Designing a minibinder against a Leuconostoc LURP-one-related protein

The target is a LURP-one-related family protein from Leuconostoc, possibly a single domain of it.

Target sequence: MKHLLMRQHLFSLGGKFDITDDSENTRYTVSGSTFSIPKYFDILDLNSIPIARLTHQVFTFLPKFKLIINEFPEEVEIIKRFSFLKPRYEIEGLGLSVEGNIWDMNFAILQDGREISSVDQRWLAMTSTYDIKIEDESLESVVVAVVVAIDYVKAQSHNSSSASS

Starting binder: SVREELIELLAKYDKYPESLGEFGEQLFRVSQFIKKATKEQANAILDEIMEDAREDGLTDEEAEEKLLRALKQ

Here is the predicted structure of the unmutated complex.
Amino acid sequence: MKHLLMRQHLFSLGGKFDITDDSENTRYTVSGSTFSIPKYFDILDLNSIPIARLTHQVFTFLPKFKLIINEFPEEVEIIKRFSFLKPRYEIEGLGLSVEGNIWDMNFAILQDGREISSVDQRWLAMTSTYDIKIEDESLESVVVAVVVAIDYVKAQSHNSSSASS
Amino acid sequence: SVREELIELLAKYDKYPESLGEFGEQLFRVSQFIKKATKEQANAILDEIMEDAREDGLTDEEAEEKLLRALKQ
């Protein structure tokens, strides 16, 4: 089991996150586009080399993201579903699913029904921090991308001066 | 029919009370698509919403009632 902390930068134009381990060593960074359509986020390794890209797809009635991971040939999709009770996200690809209190950022990621990661929100200073526990280290970039996608959707809902999507 | 009423209400849905939270945001987003949709497209969107309601464990009647109640606020 591996433990990662994901922290959002307060003063970033396109959205930036740092992902550190238990020893506060940086493992990844996330850098969002500033003015592109569609919006995208790059997940970068320690050498600032992009290892994955998360793209918010346009012209969907509910948020949908395409995730391309350089290591895997299969494209992954992260899809917000219409929900009557609790927010639901589906992941198409790699056999993944999301369960839990997604609105509060307290959820699990499962692969073929087995929990492979859990995400819990903490508040540090003026930004949220996501506490991520991972059983399968090969899926770290996927877990980071899922958190970024959900965080982006929540921010769009709260920060919009118009109700358009 | 209830289906026809739901489509008409969605097409007119322009704002939602903050108390509806994410459910209201979802309805607003759907309404923006339905305003530009053909009748066939609007029915397909509603079919997808009703399937999502079943995934949440609601009967069709429960989902329709919740939608009507929200759209009339």

Every structure and binding outcome here comes from prediction rather than measurement.

Q: Binder F33, on helix 2, rests against target F59, T60 and F61. Binder D56, on helix 3, hydrogen-bonds to the target's F84 backbone, touches L85 and forms a salt bridge with R88. Does the F33I, D56P variant gain or lose predicted affinity?

A: It loses a great deal, and no reliable bound arrangement emerges. Proline may distort helix 3 and isoleucine may cover less of the target, but the trial cannot separate these effects. The starting binder remains the current lead.

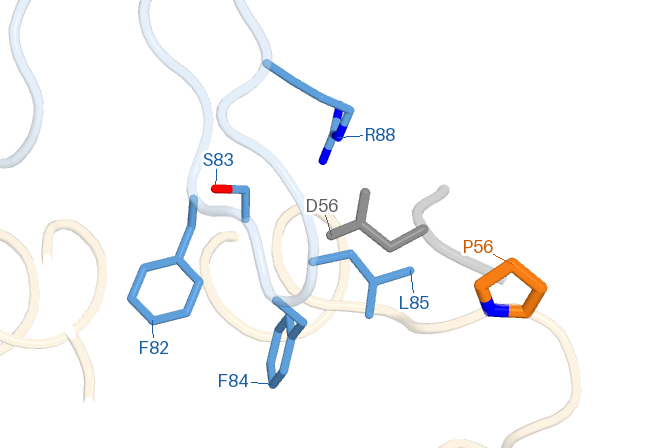
D56P laid onto the starting pose, with the old side chain gray, the new one orange, and target residues including F84, L85 and R88 blue. Here and below, any dashes link polar atoms that lie close in one sampled model; the text goes by what most predictions agree on, which may be fewer bonds.

Q: Binder R29, on helix 2, touches target P63, while binder E64, on helix 4, has no lasting contact. Is the R29F, E64F variant predicted to bind more tightly than the current lead?

A: Yes, and both substitutions carry forward. F29 still meets target P63 and also reaches V153, Q156 and S157 on a target helix. A ring bridging these surfaces is the likely benefit, since binder F64 stays off the interface, although neither substitution is tested alone.

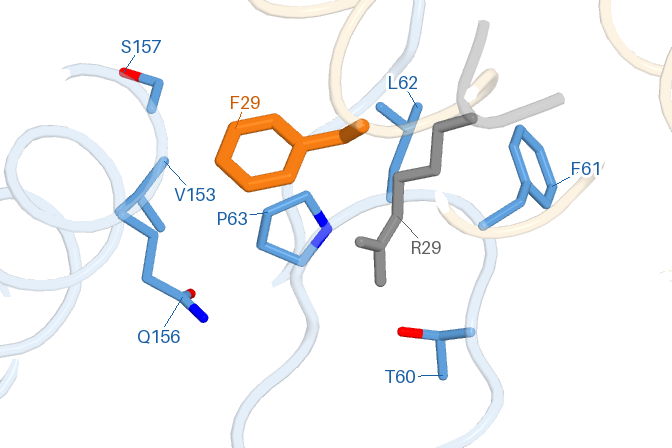
R29F beside target P63, V153, Q156 and S157.

Q: Binder F23, on helix 2, lies against target loop residues F82 and F84. What is your verdict on F23E: a help, a hindrance or neither?

A: A predicted hindrance. E23 makes no persistent contact with the target, probably because a charged carboxylate is a poor partner for nonpolar rings.

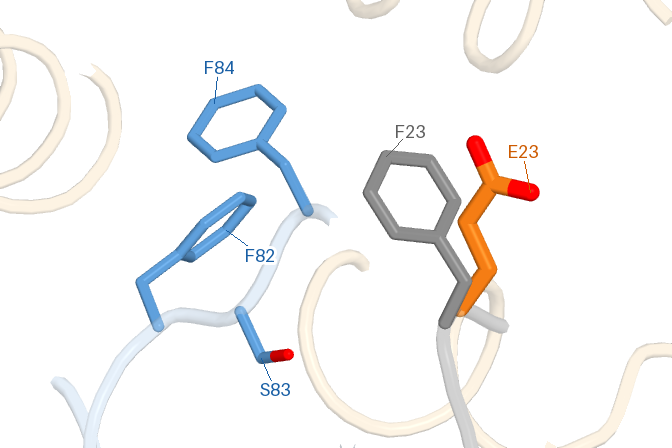
F23E beside target F82, S83 and F84.

Q: Binder E22, on helix 2, pairs with target K80 and touches P87. Binder D56 engages the target's F84 backbone, L85 and R88. Would I regret ordering E22Q with D56L?

A: Probably; predicted binding gets much worse. Q22 touches target P87 and W103, and L56 touches target F84 and L85, but their salt bridges and the backbone hydrogen bond are gone. Packing seems a poor replacement for those polar interactions.

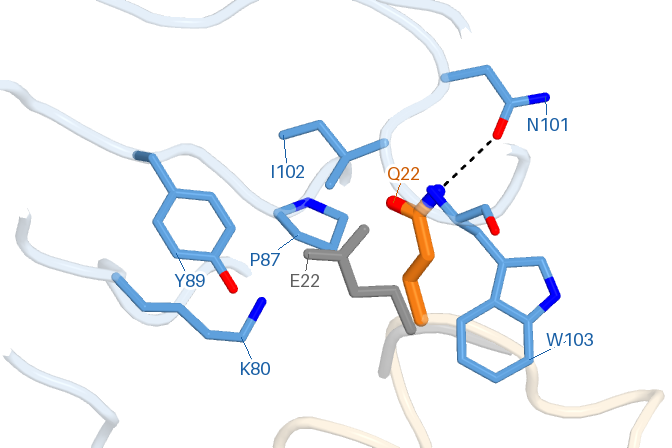
E22Q beside target K80, P87 and W103.

Q: Take binder D56 again, with its bonds to target F84 and R88, and binder L67, on helix 4 against target F82 and F84. Does D56N with L67F gain or lose affinity?

A: It loses predicted affinity. N56 retains only target L85, while F67 meets the same rings as the leucine. The missing charge could be responsible, as could crowding by the larger side chain.

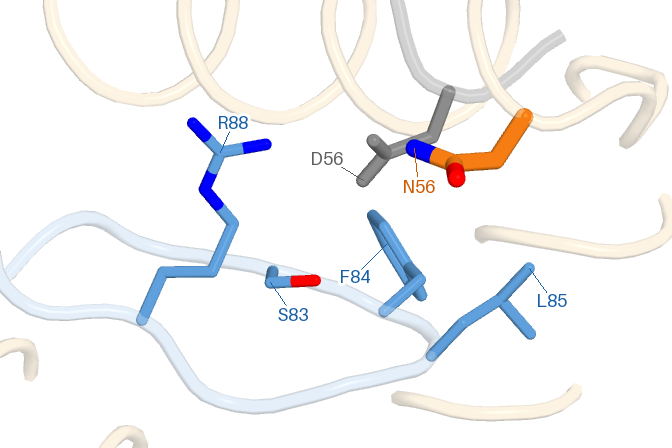
D56N beside target F84, L85 and R88.

Q: Now F33Y adds a hydroxyl to the binder ring facing target F59, T60 and F61, and D56E lengthens the acid facing target F84, L85 and R88. Does this variant bind more tightly than the current lead?

A: Yes, by prediction, and it becomes the current lead. Y33 keeps the same partners. E56 gives up target R88 but lies along S83, F84 and L85, hydrogen-bonding to the backbone of F84, L85 and K86. The extra reach plausibly seats the carboxylate among the loop's amides, though this trial alone cannot assign credit.

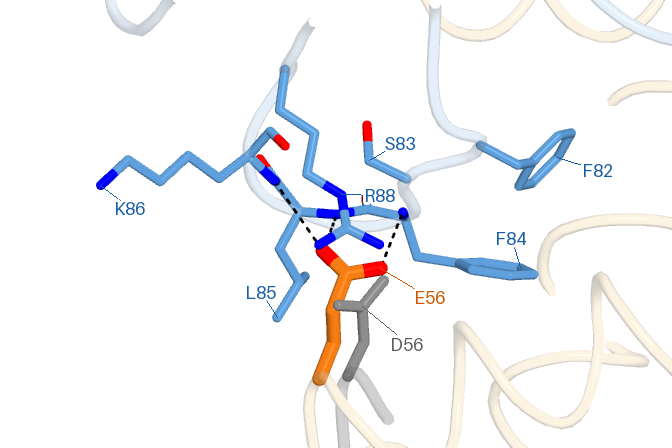
D56E beside target S83, F84, L85, K86 and R88.

Q: Binder E56 now holds that loop's backbone, and binder L67 touches target F84. Is E56V with L67A a help, a hindrance or neither?

A: A large hindrance to modelled binding. V56 touches only target L85, and A67 has no stable contact. Valine's side chain cannot hydrogen-bond and alanine has little reach, so both may loosen the hold around target F84.

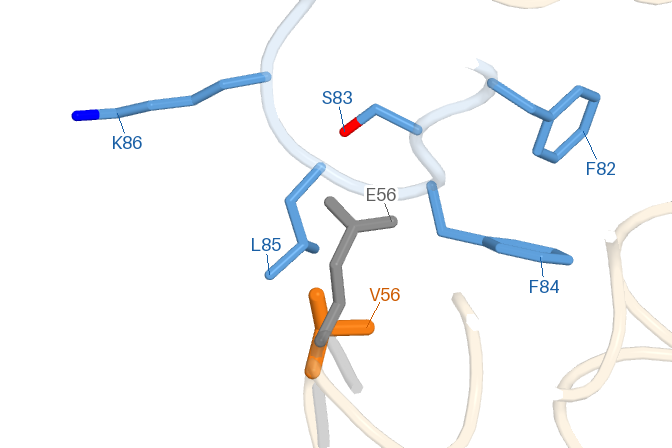
E56V beside target F84, L85 and K86.

Q: Binder Y16, in a loop, touches target W103 and hydrogen-bonds to S157. Binder D52, on helix 3, pairs with target R88. Would I regret ordering Y16A with D52L?

A: Not really; predicted binding is about the same, and the current lead stays. A16 falls out of contact, while L52 trades the salt bridge for packing against target F82. Either the lost interactions matter little or the new packing offsets them.

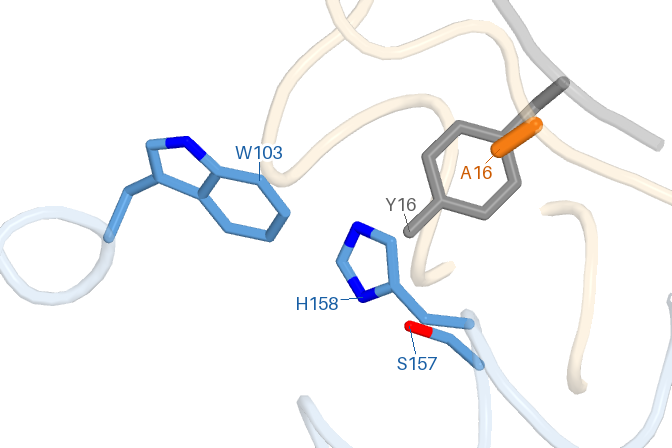
Y16A beside target W103, S157 and H158.

Q: On binder helix 2, F23 meets target F82 and F84, while E25 touches target W103 and hydrogen-bonds to S157. Does F23M with E25G gain or lose affinity?

A: Computed affinity falls sharply. M23 still reaches both target rings, but G25 makes no lasting contact, and binder Y16 loses target S157. Glycine may also destabilize the helix, and methionine may fit less well than a ring.

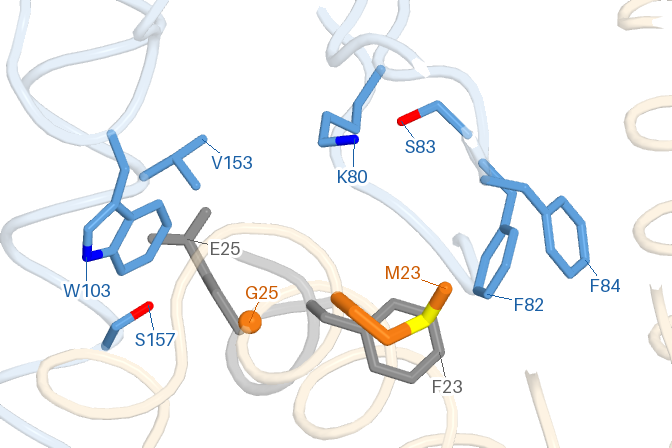
F23M and E25G beside target F82, F84, W103 and S157.

Q: Binder Y33 covers target F59, T60 and F61. Does Y33I alone bind more tightly than the current lead?

A: No; predicted binding is far weaker. I33 only grazes target T60 and F61 and loses F59. This aromatic loop seems to need a broad ring, which a short, branched side chain cannot replace despite being hydrophobic.

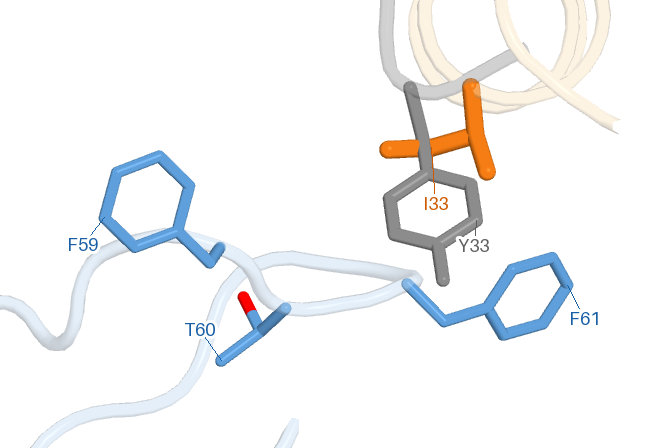
Y33I beside target F59, T60 and F61.

Q: Binder E22 forms a salt bridge with target K80 and now touches both P87 and W103. What is your verdict on E22D?

A: A predicted help, and it carries forward. D22 keeps target K80 and P87 but no longer touches W103. The shorter acid may hold the salt bridge with less flexibility to surrender, though the contacts themselves do not explain the gain.

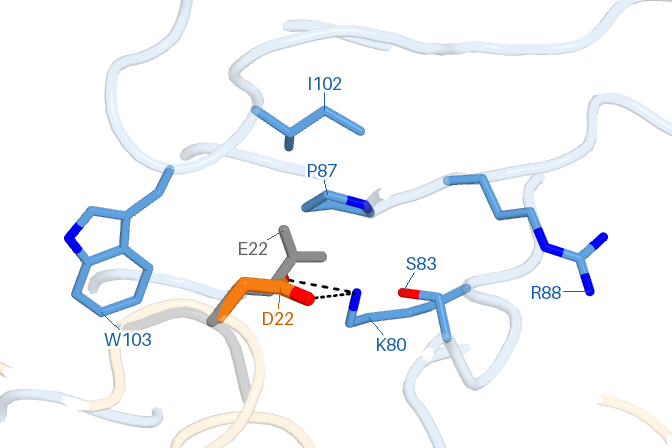
E22D beside target K80, P87 and W103.

Q: Binder F29 spans target P63, V153, Q156 and S157, and binder Y33 covers target F59 through F61. Would I regret ordering F29Y with Y33F?

A: Not really; modelled binding hardly moves, and the current lead stays. Both rings keep their partners, and Y29 adds hydrogen bonds to the backbone of target V153 and S157. Those bonds may only repay the cost of taking the hydroxyl out of water.

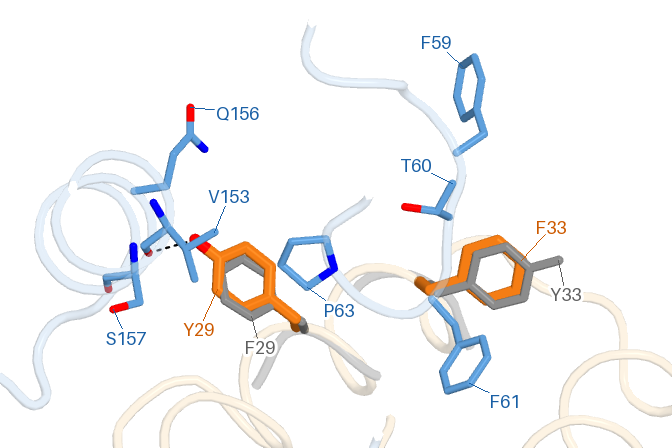
F29Y and Y33F beside target F59, F61, P63, V153 and S157.

Q: Binder I49, on helix 3, sits against target F82 and F84, and binder L67 also touches that F84. Does I49E with L67P gain or lose affinity?

A: It loses heavily in the prediction, and the binder cannot be placed with confidence. A charge in a nonpolar patch and a proline within helix 4 are each plausible causes.

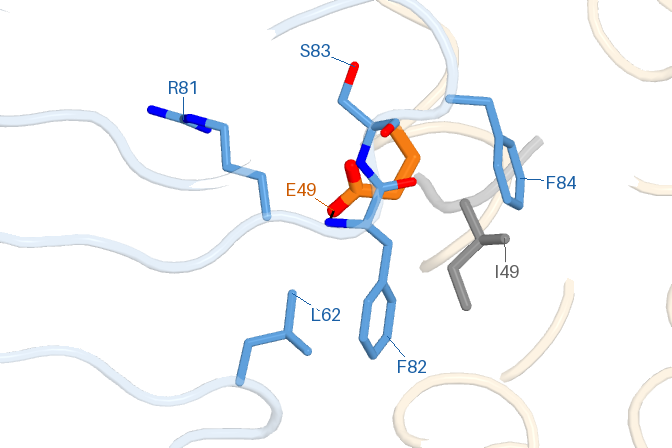
I49E beside target L62, F82 and F84.

Q: Binder E25 engages target W103 and S157. Its helix neighbour Q26 lies against target K80 and F82 and hydrogen-bonds to the S83 backbone. Does E25D with Q26G bind more tightly than the current lead?

A: No; binding is predicted to be weaker. D25 preserves the glutamate's contacts, whereas G26 merely brushes target L62, K80 and F82. Losing the glutamine looks the likelier cause, though binder Y16 also loses interactions and neither substitution is isolated.

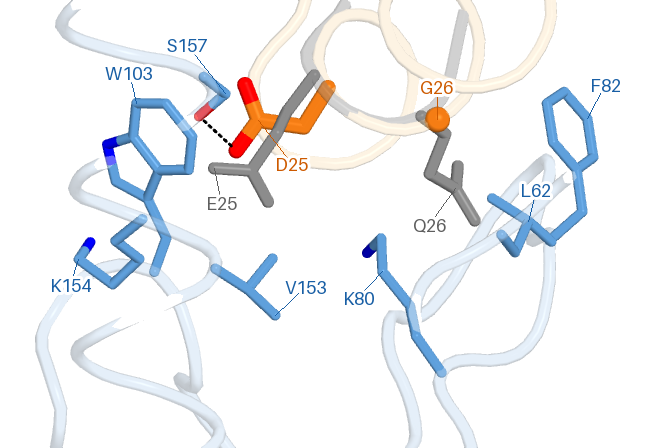
E25D and Q26G beside target K80, F82, W103 and S157.

Q: Binder D52 pairs with target R88, and binder E56 bonds to the target backbone from F84 through K86. Is D52S with E56D a help, a hindrance or neither?

A: Neither, by prediction, so the current lead stays. S52 touches target F82. D56 keeps the backbone bond only at target F84, but takes over the salt bridge with R88, which may compensate for its shorter reach.

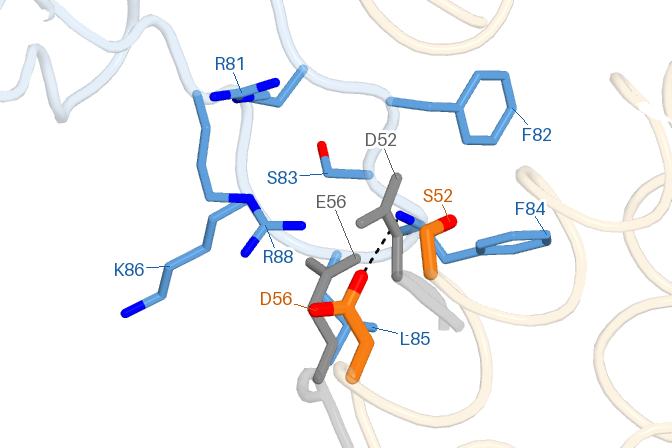
E56D and D52S beside target F82, F84, L85 and R88.

Q: Return to binder Y33, lying on target F59, T60 and F61. Would I regret ordering Y33F by itself?

A: Not really; expected binding is essentially unchanged, and the current lead keeps Y33. F33 meets the same target residues, so the hydroxyl appears dispensable. That points to D56E as the likelier source of the earlier gain from F33Y with D56E.

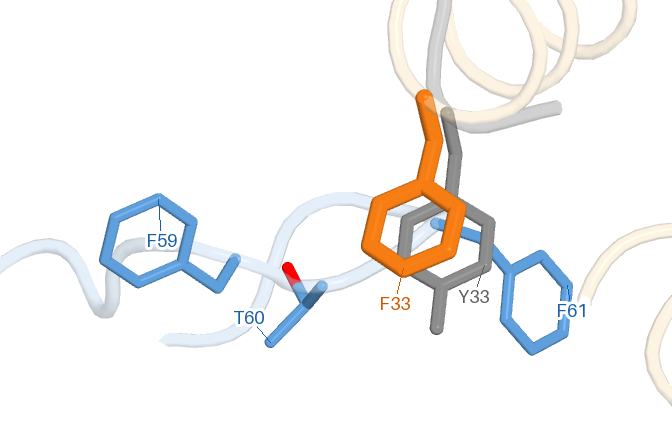
Y33F beside target F59, T60 and F61.

Q: Binder E18, in a loop, only skims target W103 and H158, while binder L67 touches target F84. Does E18F with L67Y gain or lose affinity?

A: Predicted affinity drops steeply. F18 reaches target H158 and Y67 meets target F82 and F84, but binder Y16 loses its W103 contact and S157 hydrogen bond, and binder L27 loses target F82. The added bulk may displace its neighbours, although which substitution does the harm is unclear.

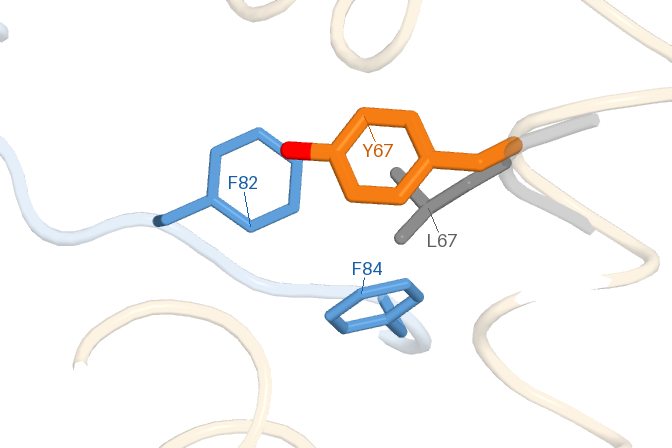
L67Y beside target F82 and F84.

Q: Binder K15, in a loop, grazes target S161, and binder E56 holds the target backbone from F84 through K86. Does K15L with E56D bind more tightly than the current lead?

A: No; modelled binding is weaker. L15 settles against target S161. D56 hydrogen-bonds to target S83 and the F84 backbone, but loses the bonds to L85 and K86. This time neither binder D52 nor D56 pairs with target R88, which may leave the shorter acid uncompensated, though K15L could contribute.

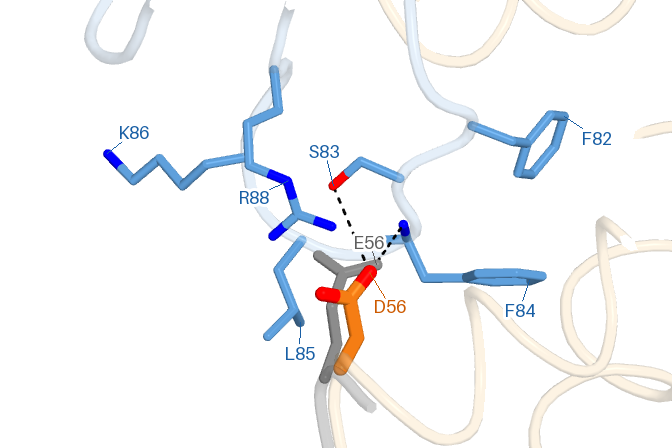
E56D beside target S83, F84, L85, K86 and R88.

Q: Binder D22 pairs with target K80 and touches P87, and binder I49 rests on target F82 and F84. What is your verdict on D22N with I49E?

A: A severe predicted hindrance, with no trustworthy model of the complex. Both variants containing I49E end this way, which suggests that charge is unwelcome beside those rings, but removing the acid opposite target K80 may also matter.

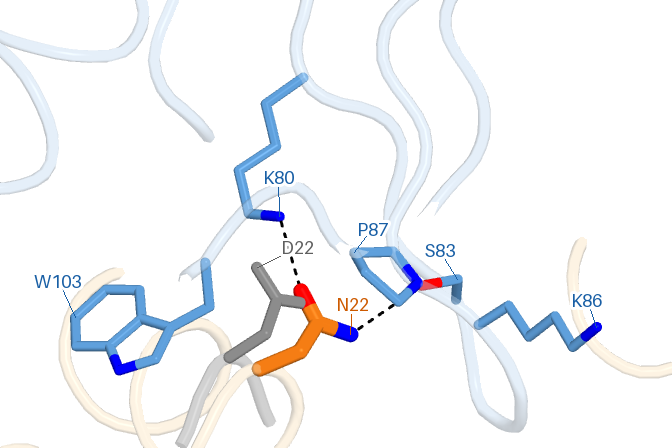
D22N beside target K80, S83 and P87.

The best design overall carries E22D, R29F, F33Y, D56E and E64F. It is predicted to bind far better than the starting binder, and its interface is modelled with confidence.

Final binder: SVREELIELLAKYDKYPESLGDFGEQLFFVSQYIKKATKEQANAILDEIMEDAREEGLTDEEAFEKLLRALKQ

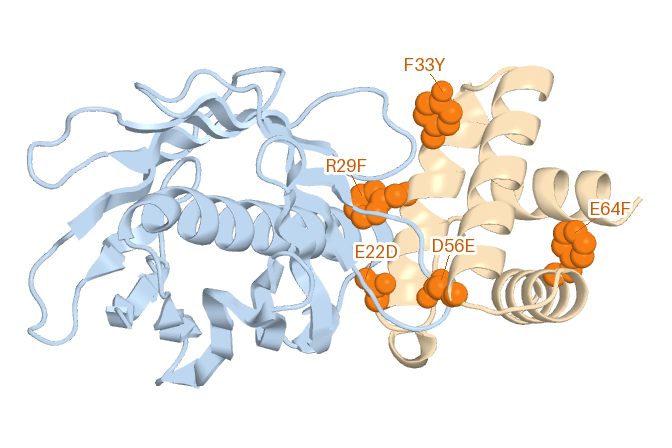
The whole final complex, with the target pale blue, the binder pale orange and the side chains that differ from the start as orange spheres.

The predictions favor a binder that surrounds the target's loop phenylalanines with nonpolar side chains. Binder F23, L27, V30, I49 and L67 gather around target F82 and F84. Binder position 33 needs an aromatic ring against target F59 through F61, and a ring at binder position 29 links target P63 to the helix bearing V153 and S157. Phenylalanine and tyrosine appear to serve about equally at both positions.

Around that core, the predictions favor well-placed acids. At binder position 22, aspartate does better than glutamate opposite target K80. At binder position 56, glutamate reaches the target backbone from F84 through K86, while aspartate keeps pace alongside D52S, where it pairs with target R88. Binder E25 and Q26 add polar contacts with target S157 and S83.

The clearest things to avoid in the binder are glutamate at position 23 and isoleucine at 33, each tested alone. Paired substitutions also argue, less directly, against charge at 49, uncharged residues at 22 or 56, replacing L67, and putting glycine or proline in the helices that face the target.